Scientist: The target is the RNase III domain of Nitrosomonas europaea ribonuclease 3: YAVFLQKLGYTFKQPDLLREALTHRSLGFPNNERFEFLGDSVLNCAVSTLLFKRFPSLPEGDLTRLRANFVNQQALHRLASALGIGELILLGEGERKSGGHHRPSILANAVEAIIGAIYLESG

The starting antibody Fv is: VH: QVQLVQSGAEVKKPGASVKVSCKAFGYTFTDEAVHWVRQAPGQGLEWVGWIFPGAGVTNYAQKFQGRVTMTRDTSISTAYMELSRLRSDDTAVYYCARSLLLPAELDIWGQGTMVTVSS VL: DIQMTQSPSSVSASVGDRVTIACRASESIFISLNWYQQRPGKAPQLLIYAASNLQSGVPSRFSGSGSGTDFTLTINSLQPEDFATYYCQQDDFLVFTFGGGTKLEIK

Modelled complex:
């Protein structure tokens, strides 16, 4: 965790929030699904705000397509890989044996869950 | 094989325009940004702007606002950069490179197109 | 715009040496920092993305570190083919800036 926390640049006041954000549903409850739900909204809101301000003449359909390419699974997976999240994610035994710690959807969701946990703690 | 192939060298007079092409191979052209980066002889790299081919959305460095236009033709997977009102200090190699819009590392580069502006 | 300051502007070193190149951002860019190698007469090539991640095919003697404003590229056991110019680049959301470059000359 120490190398990861240094890269992230955020120190959790409640370390259990980070642990929960890194816990895949294959380990049961609590897990990161609720944090992923919150983090998805936070991330999309932040990106939408930036695109709205930067491209004031773009119609909504183009803004939506552009946002989807900014926050897609591939982009989030690449960020997760850069942060080393695959080594930190907590998976159930069967999910890990099937390669879940490399699965793009699991890693991308963990990034969103971490964003959600940060938002919950810091606002 | 993922690659970007650029049009050939151009010689132009001051005041003219130049249009450089960049054809994409081996990936979905509409899903990733194409950046343009120039390098004057003996100088460093200078970002000119990007185009997102899926929507035709562009973003230019402030230095080039009003002189650069980036376009694309998605039917042939080709991006274009046009620079107008050329000056001698626009003499440079012009590269295209691709990235995701976020994060935006430039992982594939074209071979470069030399544009020479001289009287 | 975020300013990227790269140092030194040039360095001479021998084969086998360890070389460190610094890059500083005018404001925090988290880990959104990439490194490129440009050999003479060639297009740049991505070496390192997100401050510390090696691009596929890049030798392990290259490493990157840093976050926030201060970043370094390290080449361990310098090889003759490492003669090149090295650029850092911030990949902020919509606007991109390169450092001035560091020319590495092999003695």
């Amino acid at each position: 965790y120490a190398v990861f926390l240094q890269k992230l640049g955020y120190t959790f006041k409640q370390p259990d929030l980070l642990r929960e954000a890194l816990t895949h549903r294959s380990l049961g409850f609590p897990n990161n699904e609720r944090f992923e739900f919150l983090g998805d909204s936070v991330l999309n809101c932040a990106v939408s705000t930036l695109l709205f301000k930067r491209f004031p003449s773009l119609p909504e359909g183009d803004l939506t397509r552009l946002r989807a390419n900014f926050v897609n699974q591939q982009a989030l997976h690449r960020l997760a890989s850069a942060l080393g999240i695959g080594e930190l994610i907590l998976l159930g035994e069967g999910e890990r044996k099937s390669g879940g710690h490399h699965r793009p959807s699991i890693l991308a969701n963990a990034v969103e869950a971490i964003i959600g946990a940060i938002y919950l703690e810091s606002g | 094989q993922v690659q970007l192939v650029q049009s050939g060298a151009e010689v132009k007079k001051p005041g003219a325009s130049v249009k450089v092409s960049c054809k994409a191979f081996g990936y979905t052209f509409t899903d990733e940004a194409v950046h343009w980066v120039r390098q004057a002889p003996g100088q460093g790299l200078e970002w000119v702007g990007w185009i997102f081919p899926g929507a035709g959305v562009t973003n230019y460095a402030q230095k080039f606002q009003g002189r650069v236009t980036m376009t694309r033709d998605t039917s042939i997977s080709t991006a274009y950069m046009e620079l107008s009102r050329l000056r001698s200090d626009d003499t440079a190699v012009y590269y295209c490179a691709r990235s995701l819009l976020l994060p935006a590392e430039l992982d594939i580069w074209g071979q470069g197109t030399m544009v020479t502006v001289s009287s | 715009d975020i300013q990227m300051t790269q140092s030194p502007s040039s360095v001479s070193a021998s084969v086998g040496d360890r070389v460190t190149i610094a890059c500083r951002a005018s404001e925090s860019i988290f880990i959104s920092l990439n490194w490129y190698q440009q050999r003479p007469g060639k297009a740049p090539q991505l070496l390192i993305y997100a401050a510390s991640n090696l691009q596929s095919g890049v030798p392990s003697r290259f490493s990157g570190s840093g976050s926030g404003t201060d970043f370094t590229l390290t080449i361990n056991s310098l090889q003759p083919e490492d003669f090149a110019t090295y650029y850092c680049q911030q990949d902020d959301f919509l606007v991109f800036t390169f450092g001035g470059g560091t020319k590495l000359e092999i003695k």

Colleague: All structures and effects on binding here are computed, with nothing measured experimentally.

Scientist: Numbering each chain sequentially, what do heavy p.Gly54Asp and light p.Ile31Phe do?

Colleague: Heavy Gly54 makes a backbone hydrogen bond to target Arg65, and light Ile31 rests against target Leu83. The pair is predicted to boost binding and becomes the current lead. Heavy Asp54 only grazes Arg65, but light Phe31 covers target Leu79 as well as Leu83. Broader hydrophobic contact may explain the gain, though neither replacement is tested alone.

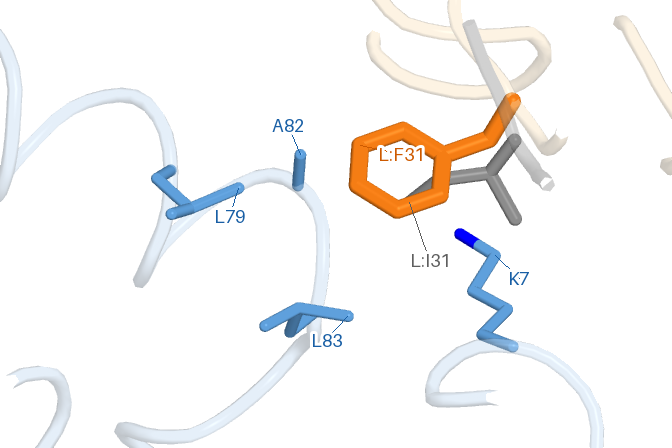
Light p.Ile31Phe is shown with the old side chain gray, the new one orange, and target Lys7, Leu79, Ala82 and Leu83 blue. Only one of the repeated predictions is pictured each time, with dashes for its possible hydrogen bonds; a bond that most other predictions lack is treated as absent in the text.

Scientist: What about heavy p.Asp54Ser and p.Glu105Asp with light p.Ser52Asp?

Colleague: Heavy Asp54 grazes target Arg65, heavy Glu105 forms a salt bridge with target Arg78, and light Ser52 hydrogen-bonds to target Lys7. Predicted affinity hardly moves, so the lead stands. Heavy Asp105 keeps the bridge and light Asp52 adds one to Lys7, perhaps offset by lost packing on target Leu50 and Phe70.

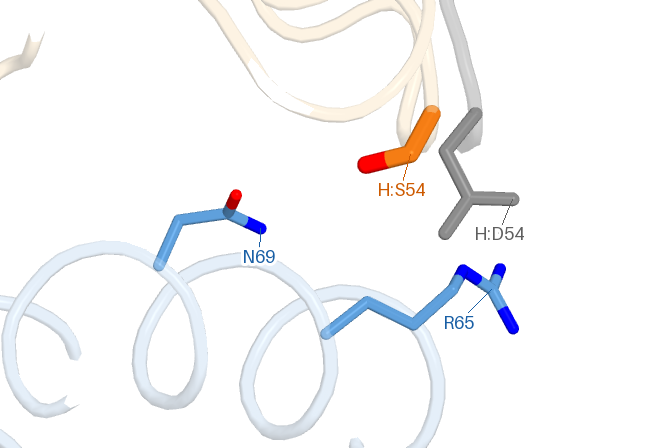
Heavy p.Asp54Ser is shown beside target Arg65 and Asn69.

Scientist: And heavy p.Val57Ile with light p.Phe96Leu?

Colleague: Heavy Val57 touches target Leu58 and Leu66, while light Phe96 has no lasting target contact. Predicted affinity increases slightly, and both are kept. The larger heavy Ile57 meets target Asp62 and Leu66, and light Leu96 stays out of contact. Target Arg54 switches its hydrogen bond from heavy Asn59 to the light Phe93 backbone. None of this clearly explains the gain.

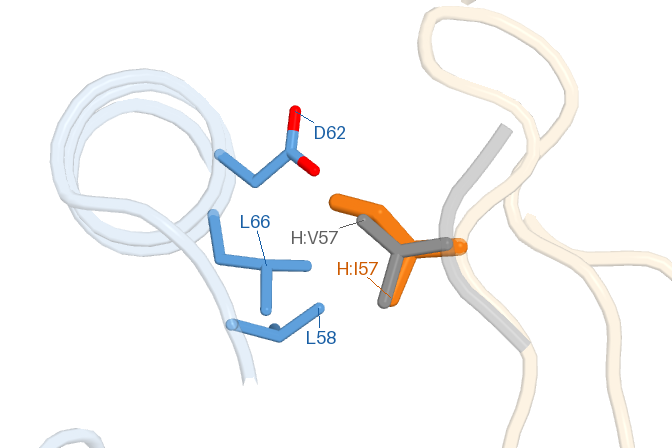
Heavy p.Val57Ile appears with target Leu58, Asp62 and Leu66.

Scientist: How do heavy p.Phe52Ser and light p.Tyr49Glu fare?

Colleague: Heavy Phe52 lies against target Asn69, and light Tyr49, in the framework, against target Arg78. This variant is predicted to diminish binding and is dropped. Heavy Ser52 scarcely reaches the target, while light Glu49 forms a salt bridge with Arg78. That charge pair apparently cannot make up for losing two aromatic rings.

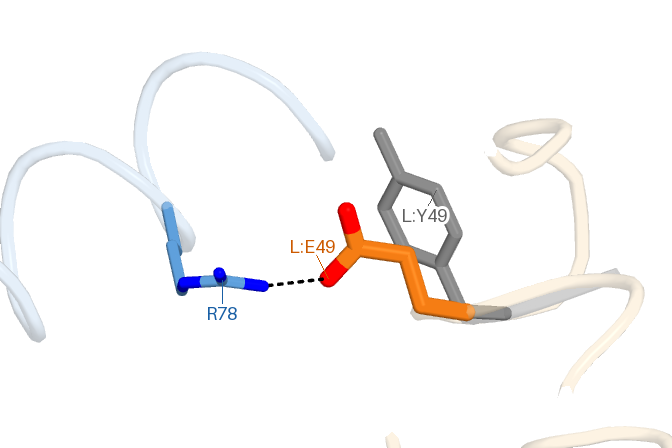
Light p.Tyr49Glu is drawn with target Arg78.

Scientist: What happens with heavy p.Pro103Asp and light p.Leu94Trp?

Colleague: Heavy Pro103, in CDR-H3, contacts target Arg78, and light Leu94, in CDR-L3, contacts target Phe55 and Phe70. Predicted affinity decreases sharply, so neither is kept. No reliable bound structure emerges. Tryptophan might crowd the site, or losing proline might loosen its loop, but both are guesses.

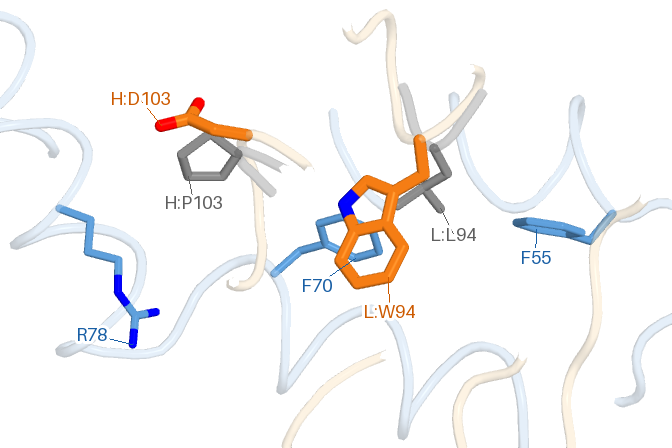
Light p.Leu94Trp and heavy p.Pro103Asp appear with target Phe55, Phe70 and Arg78.

Scientist: Consider heavy p.Glu32Gln, p.Ile57Val and p.Pro103Gly with light p.Ala51Asp.

Colleague: Heavy Glu32 brushes target Gln74, heavy Ile57 meets target Asp62 and Leu66, and heavy Pro103 meets target Arg78. Light Ala51 has no steady partner. Predicted binding is essentially unchanged, and the lead stays. Heavy Gly103 nearly loses Arg78, while heavy Asp54 gains a possibly compensating salt bridge to target Arg65. Proline seems dispensable, at least in this combination.

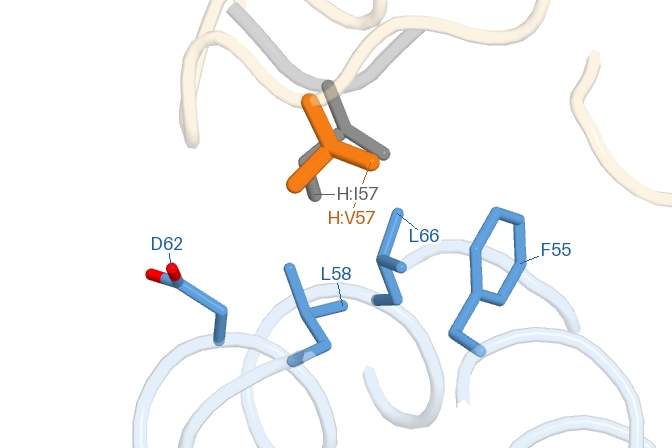
Heavy p.Ile57Val is shown among target Phe55, Leu58, Asp62 and Leu66.

Scientist: What of heavy p.Asp54Gly with light p.Phe31Leu, p.Val95Ile and p.Leu96Phe?

Colleague: Light Phe31 covers target Lys7, Leu79 and Leu83. Heavy Asp54 and light Val95 skim target Arg65 and Arg54 respectively, and light Leu96 has no steady contact. The variant is predicted to diminish binding greatly and is discarded. Its placement is too uncertain to read contacts from. Losing the light Phe31 ring is a plausible cause, but any of the four could contribute.

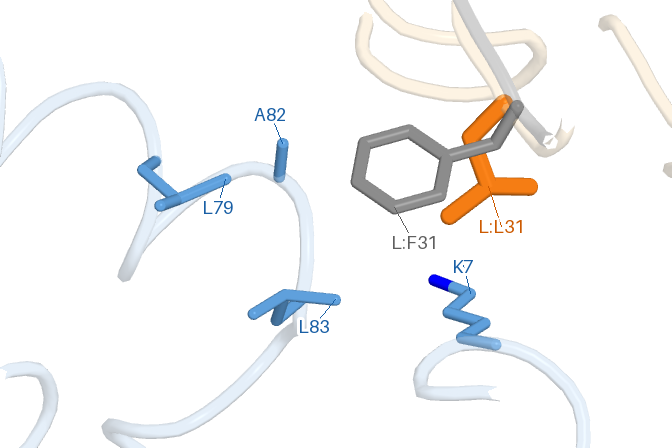
Light p.Phe31Leu appears with target Lys7, Leu79, Ala82 and Leu83.

Scientist: And light p.Phe31Tyr, p.Ala50Tyr and p.Val95Trp?

Colleague: Light Phe31 and Val95 start as just described, while light Ala50 touches target Ala82 and makes a backbone hydrogen bond to target Lys7. Predicted affinity holds about level, leaving the lead in place. Light Tyr31 leaves the leucines and lies on target Gln6 and Lys7. Light Tyr50 adds packing on Lys7, and light Trp95 on target Arg54, so gains and losses may cancel.

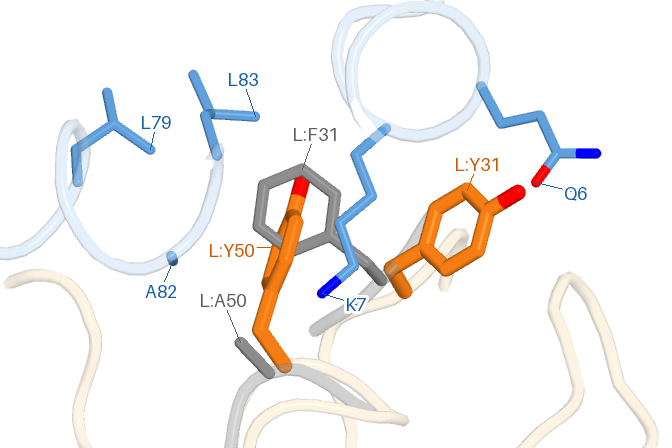
Light p.Phe31Tyr and p.Ala50Tyr are drawn with target Gln6, Lys7, Leu79, Ala82 and Leu83.

Scientist: How about heavy p.Ile57Val with light p.Leu94Phe and p.Val95Leu?

Colleague: Heavy Ile57 contacts target Asp62 and Leu66, light Leu94 contacts target Phe55 and Phe70, and light Val95 skims target Arg54. There is little change in predicted binding, and none is adopted. Light Phe94 additionally reaches target Leu51 and Arg54, but light Phe93 loses Leu51 and light Leu95 makes no steady contact. The packing may simply be redistributed.

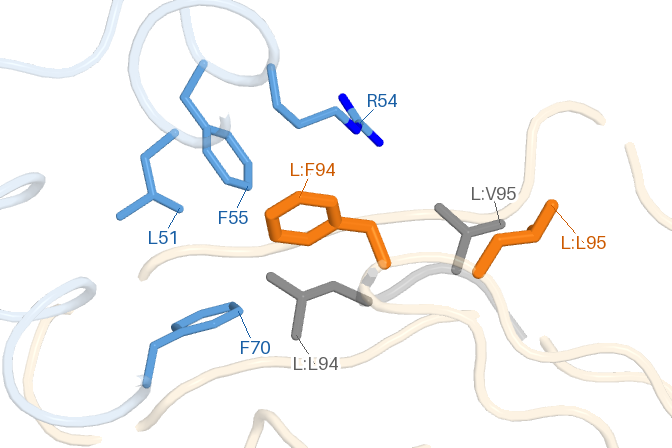
Light p.Leu94Phe and p.Val95Leu appear with target Leu51, Arg54, Phe55 and Phe70.

Scientist: What do heavy p.Glu105Asp and light p.Ser52Asp and p.Leu94Phe do together?

Colleague: Heavy Glu105 pairs with target Arg78, light Ser52 hydrogen-bonds to target Lys7, and light Leu94 touches target Phe55 and Phe70. They are predicted to boost binding slightly, and this becomes the current lead. The aspartates form salt bridges with Arg78 and Lys7, and light Phe94 again extends to target Leu51 and Arg54. Each replacement appears earlier in a neutral variant, so the benefit may depend on the combination.

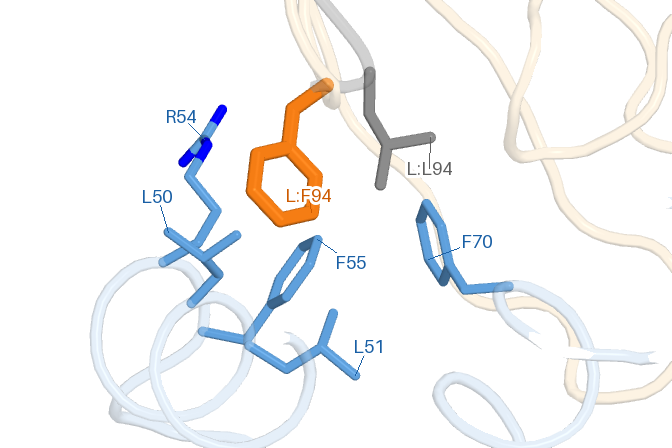
Light p.Leu94Phe is shown with target Leu50, Leu51, Arg54, Phe55 and Phe70.

Scientist: What about light p.Ser32Lys and p.Gln55Glu?

Colleague: Light Ser32 has no stable contact, and light Gln55 just reaches target Arg78. Predicted affinity stays much the same, so the lead is retained. Light Lys32 finds no partner, while light Glu55 forms a salt bridge with Arg78. Light Phe31 loses target Lys7 and Leu79, which may offset it.

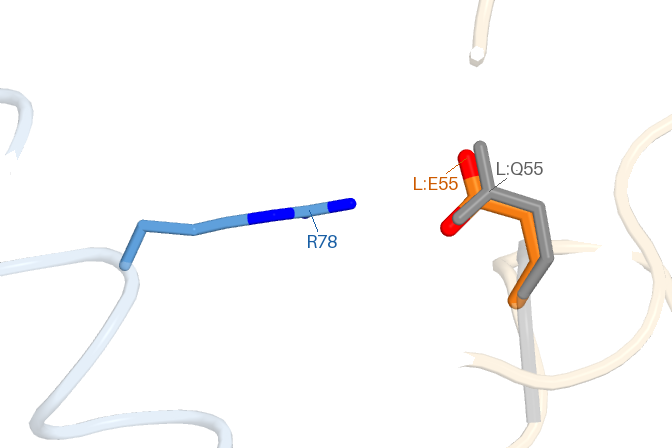
Light p.Gln55Glu is drawn beside target Arg78.

Scientist: And light p.Asn53His with p.Phe94Trp?

Colleague: Light Asn53 rests on target Ala82 and hydrogen-bonds to its backbone, while light Phe94 spans target Leu51, Arg54, Phe55 and Phe70. Predicted affinity decreases, and the variant is set aside. Light His53 only brushes target Ser81, and light Trp94 meets target Leu50 and Arg54, leaving both phenylalanines. The lost hydrogen bond, an oversized ring, or both could be responsible.

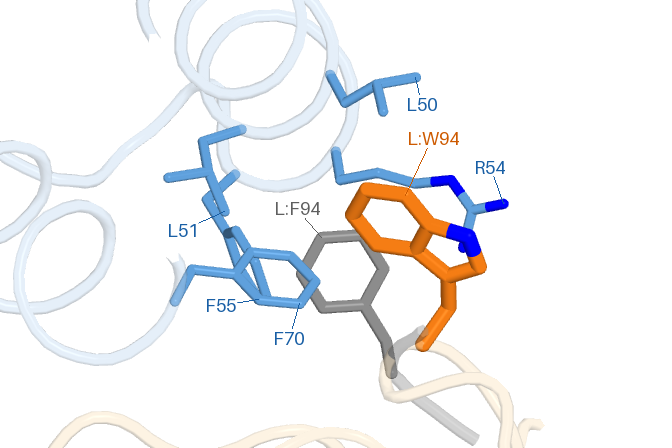
Light p.Phe94Trp appears with target Leu50, Leu51, Arg54, Phe55 and Phe70.

Scientist: How does heavy p.Glu32Tyr with light p.Asp52Ser compare?

Colleague: Heavy Glu32 grazes target Gln74, and light Asp52 pairs with target Lys7. The predicted effect on binding is negligible, and neither is carried forward. Heavy Tyr32 also just grazes Gln74, while light Ser52 hydrogen-bonds to Lys7, suggesting that a salt bridge there is optional.

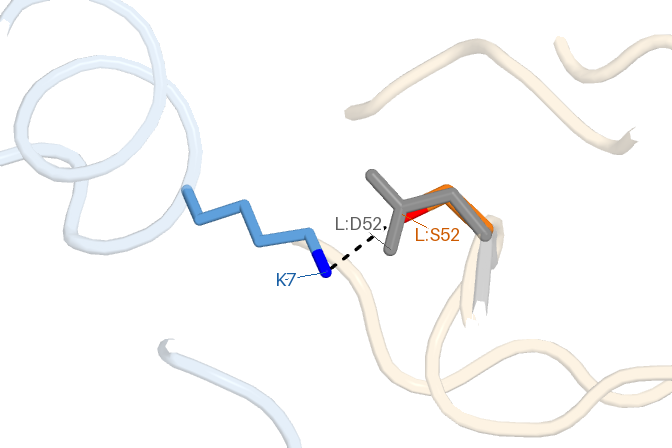
Light p.Asp52Ser is shown beside target Lys7.

Scientist: What about heavy p.Glu32Tyr and p.Leu102Gly with light p.Phe30Arg and p.Gln55Glu?

Colleague: Heavy Glu32 and light Gln55 skim target Gln74 and Arg78 respectively, heavy Leu102 lies on target Phe70, and light Phe30 has no steady contact. Predicted affinity increases, making this the current lead. Heavy Tyr32 hydrogen-bonds to Gln74, light Glu55 bridges to Arg78, and light Arg30 brushes target Leu8. Heavy Gly102 largely gives up Phe70, but neighbouring Leu101 gains target Leu66 and Asn69, perhaps because glycine lets the loop settle. No single replacement can be credited.

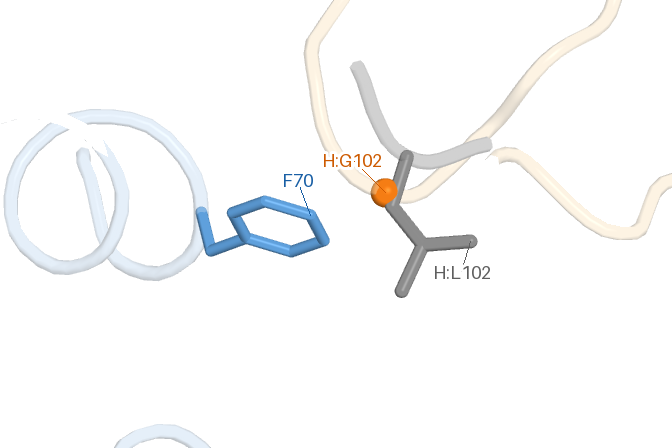
Heavy p.Leu102Gly is drawn with target Phe70.

Scientist: Which design is best overall?

Colleague: That one. Its predicted binding is far better than the starting design's, with moderate confidence in the modelled interface. Its sequence is: VH: QVQLVQSGAEVKKPGASVKVSCKAFGYTFTDYAVHWVRQAPGQGLEWVGWIFPDAGITNYAQKFQGRVTMTRDTSISTAYMELSRLRSDDTAVYYCARSLLGPADLDIWGQGTMVTVSS VL: DIQMTQSPSSVSASVGDRVTIACRASESIRFSLNWYQQRPGKAPQLLIYAADNLESGVPSRFSGSGSGTDFTLTINSLQPEDFATYYCQQDDFFVLTFGGGTKLEIK

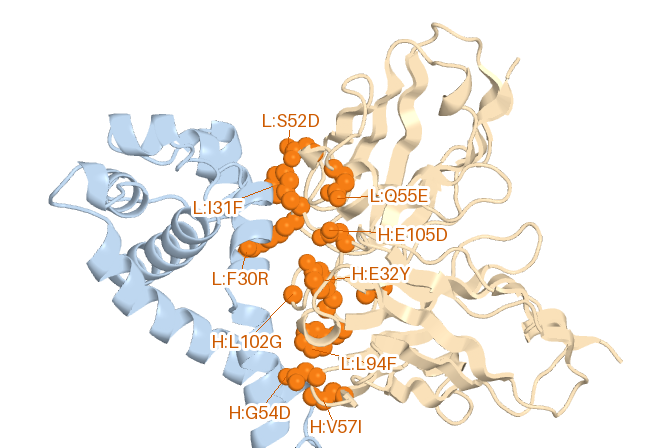
The whole final complex shows the target in pale blue, the binder in pale orange, and side chains that differ from the start as orange spheres.

Scientist: So what does this target want from a binder?

Colleague: The predictions favor hydrophobic packing around target Phe55, Leu66 and Phe70, supplied by heavy Trp50, Phe52, Ile57 and Leu101 and light Phe93 and Phe94. They also favor an aromatic ring at light position 31, near target Lys7, which accepts serine or aspartate at light position 52.

Target Arg78 suits acidic partners, heavy Asp105 and light Glu55, alongside packing from light Tyr49. Hydrogen bonds complete the interface, from heavy Asp31 and Tyr32 to target Gln74 and from light Asn53 to the target Ala82 backbone.

The predictions argue against tryptophan at light position 94, and against giving up the rings of heavy Phe52, light Phe31 or light Tyr49, or the hydrogen bond of light Asn53. Each warning rests on combined replacements, so the individual causes remain inferences. An extra salt bridge does not guarantee higher predicted affinity, especially when packing is lost elsewhere.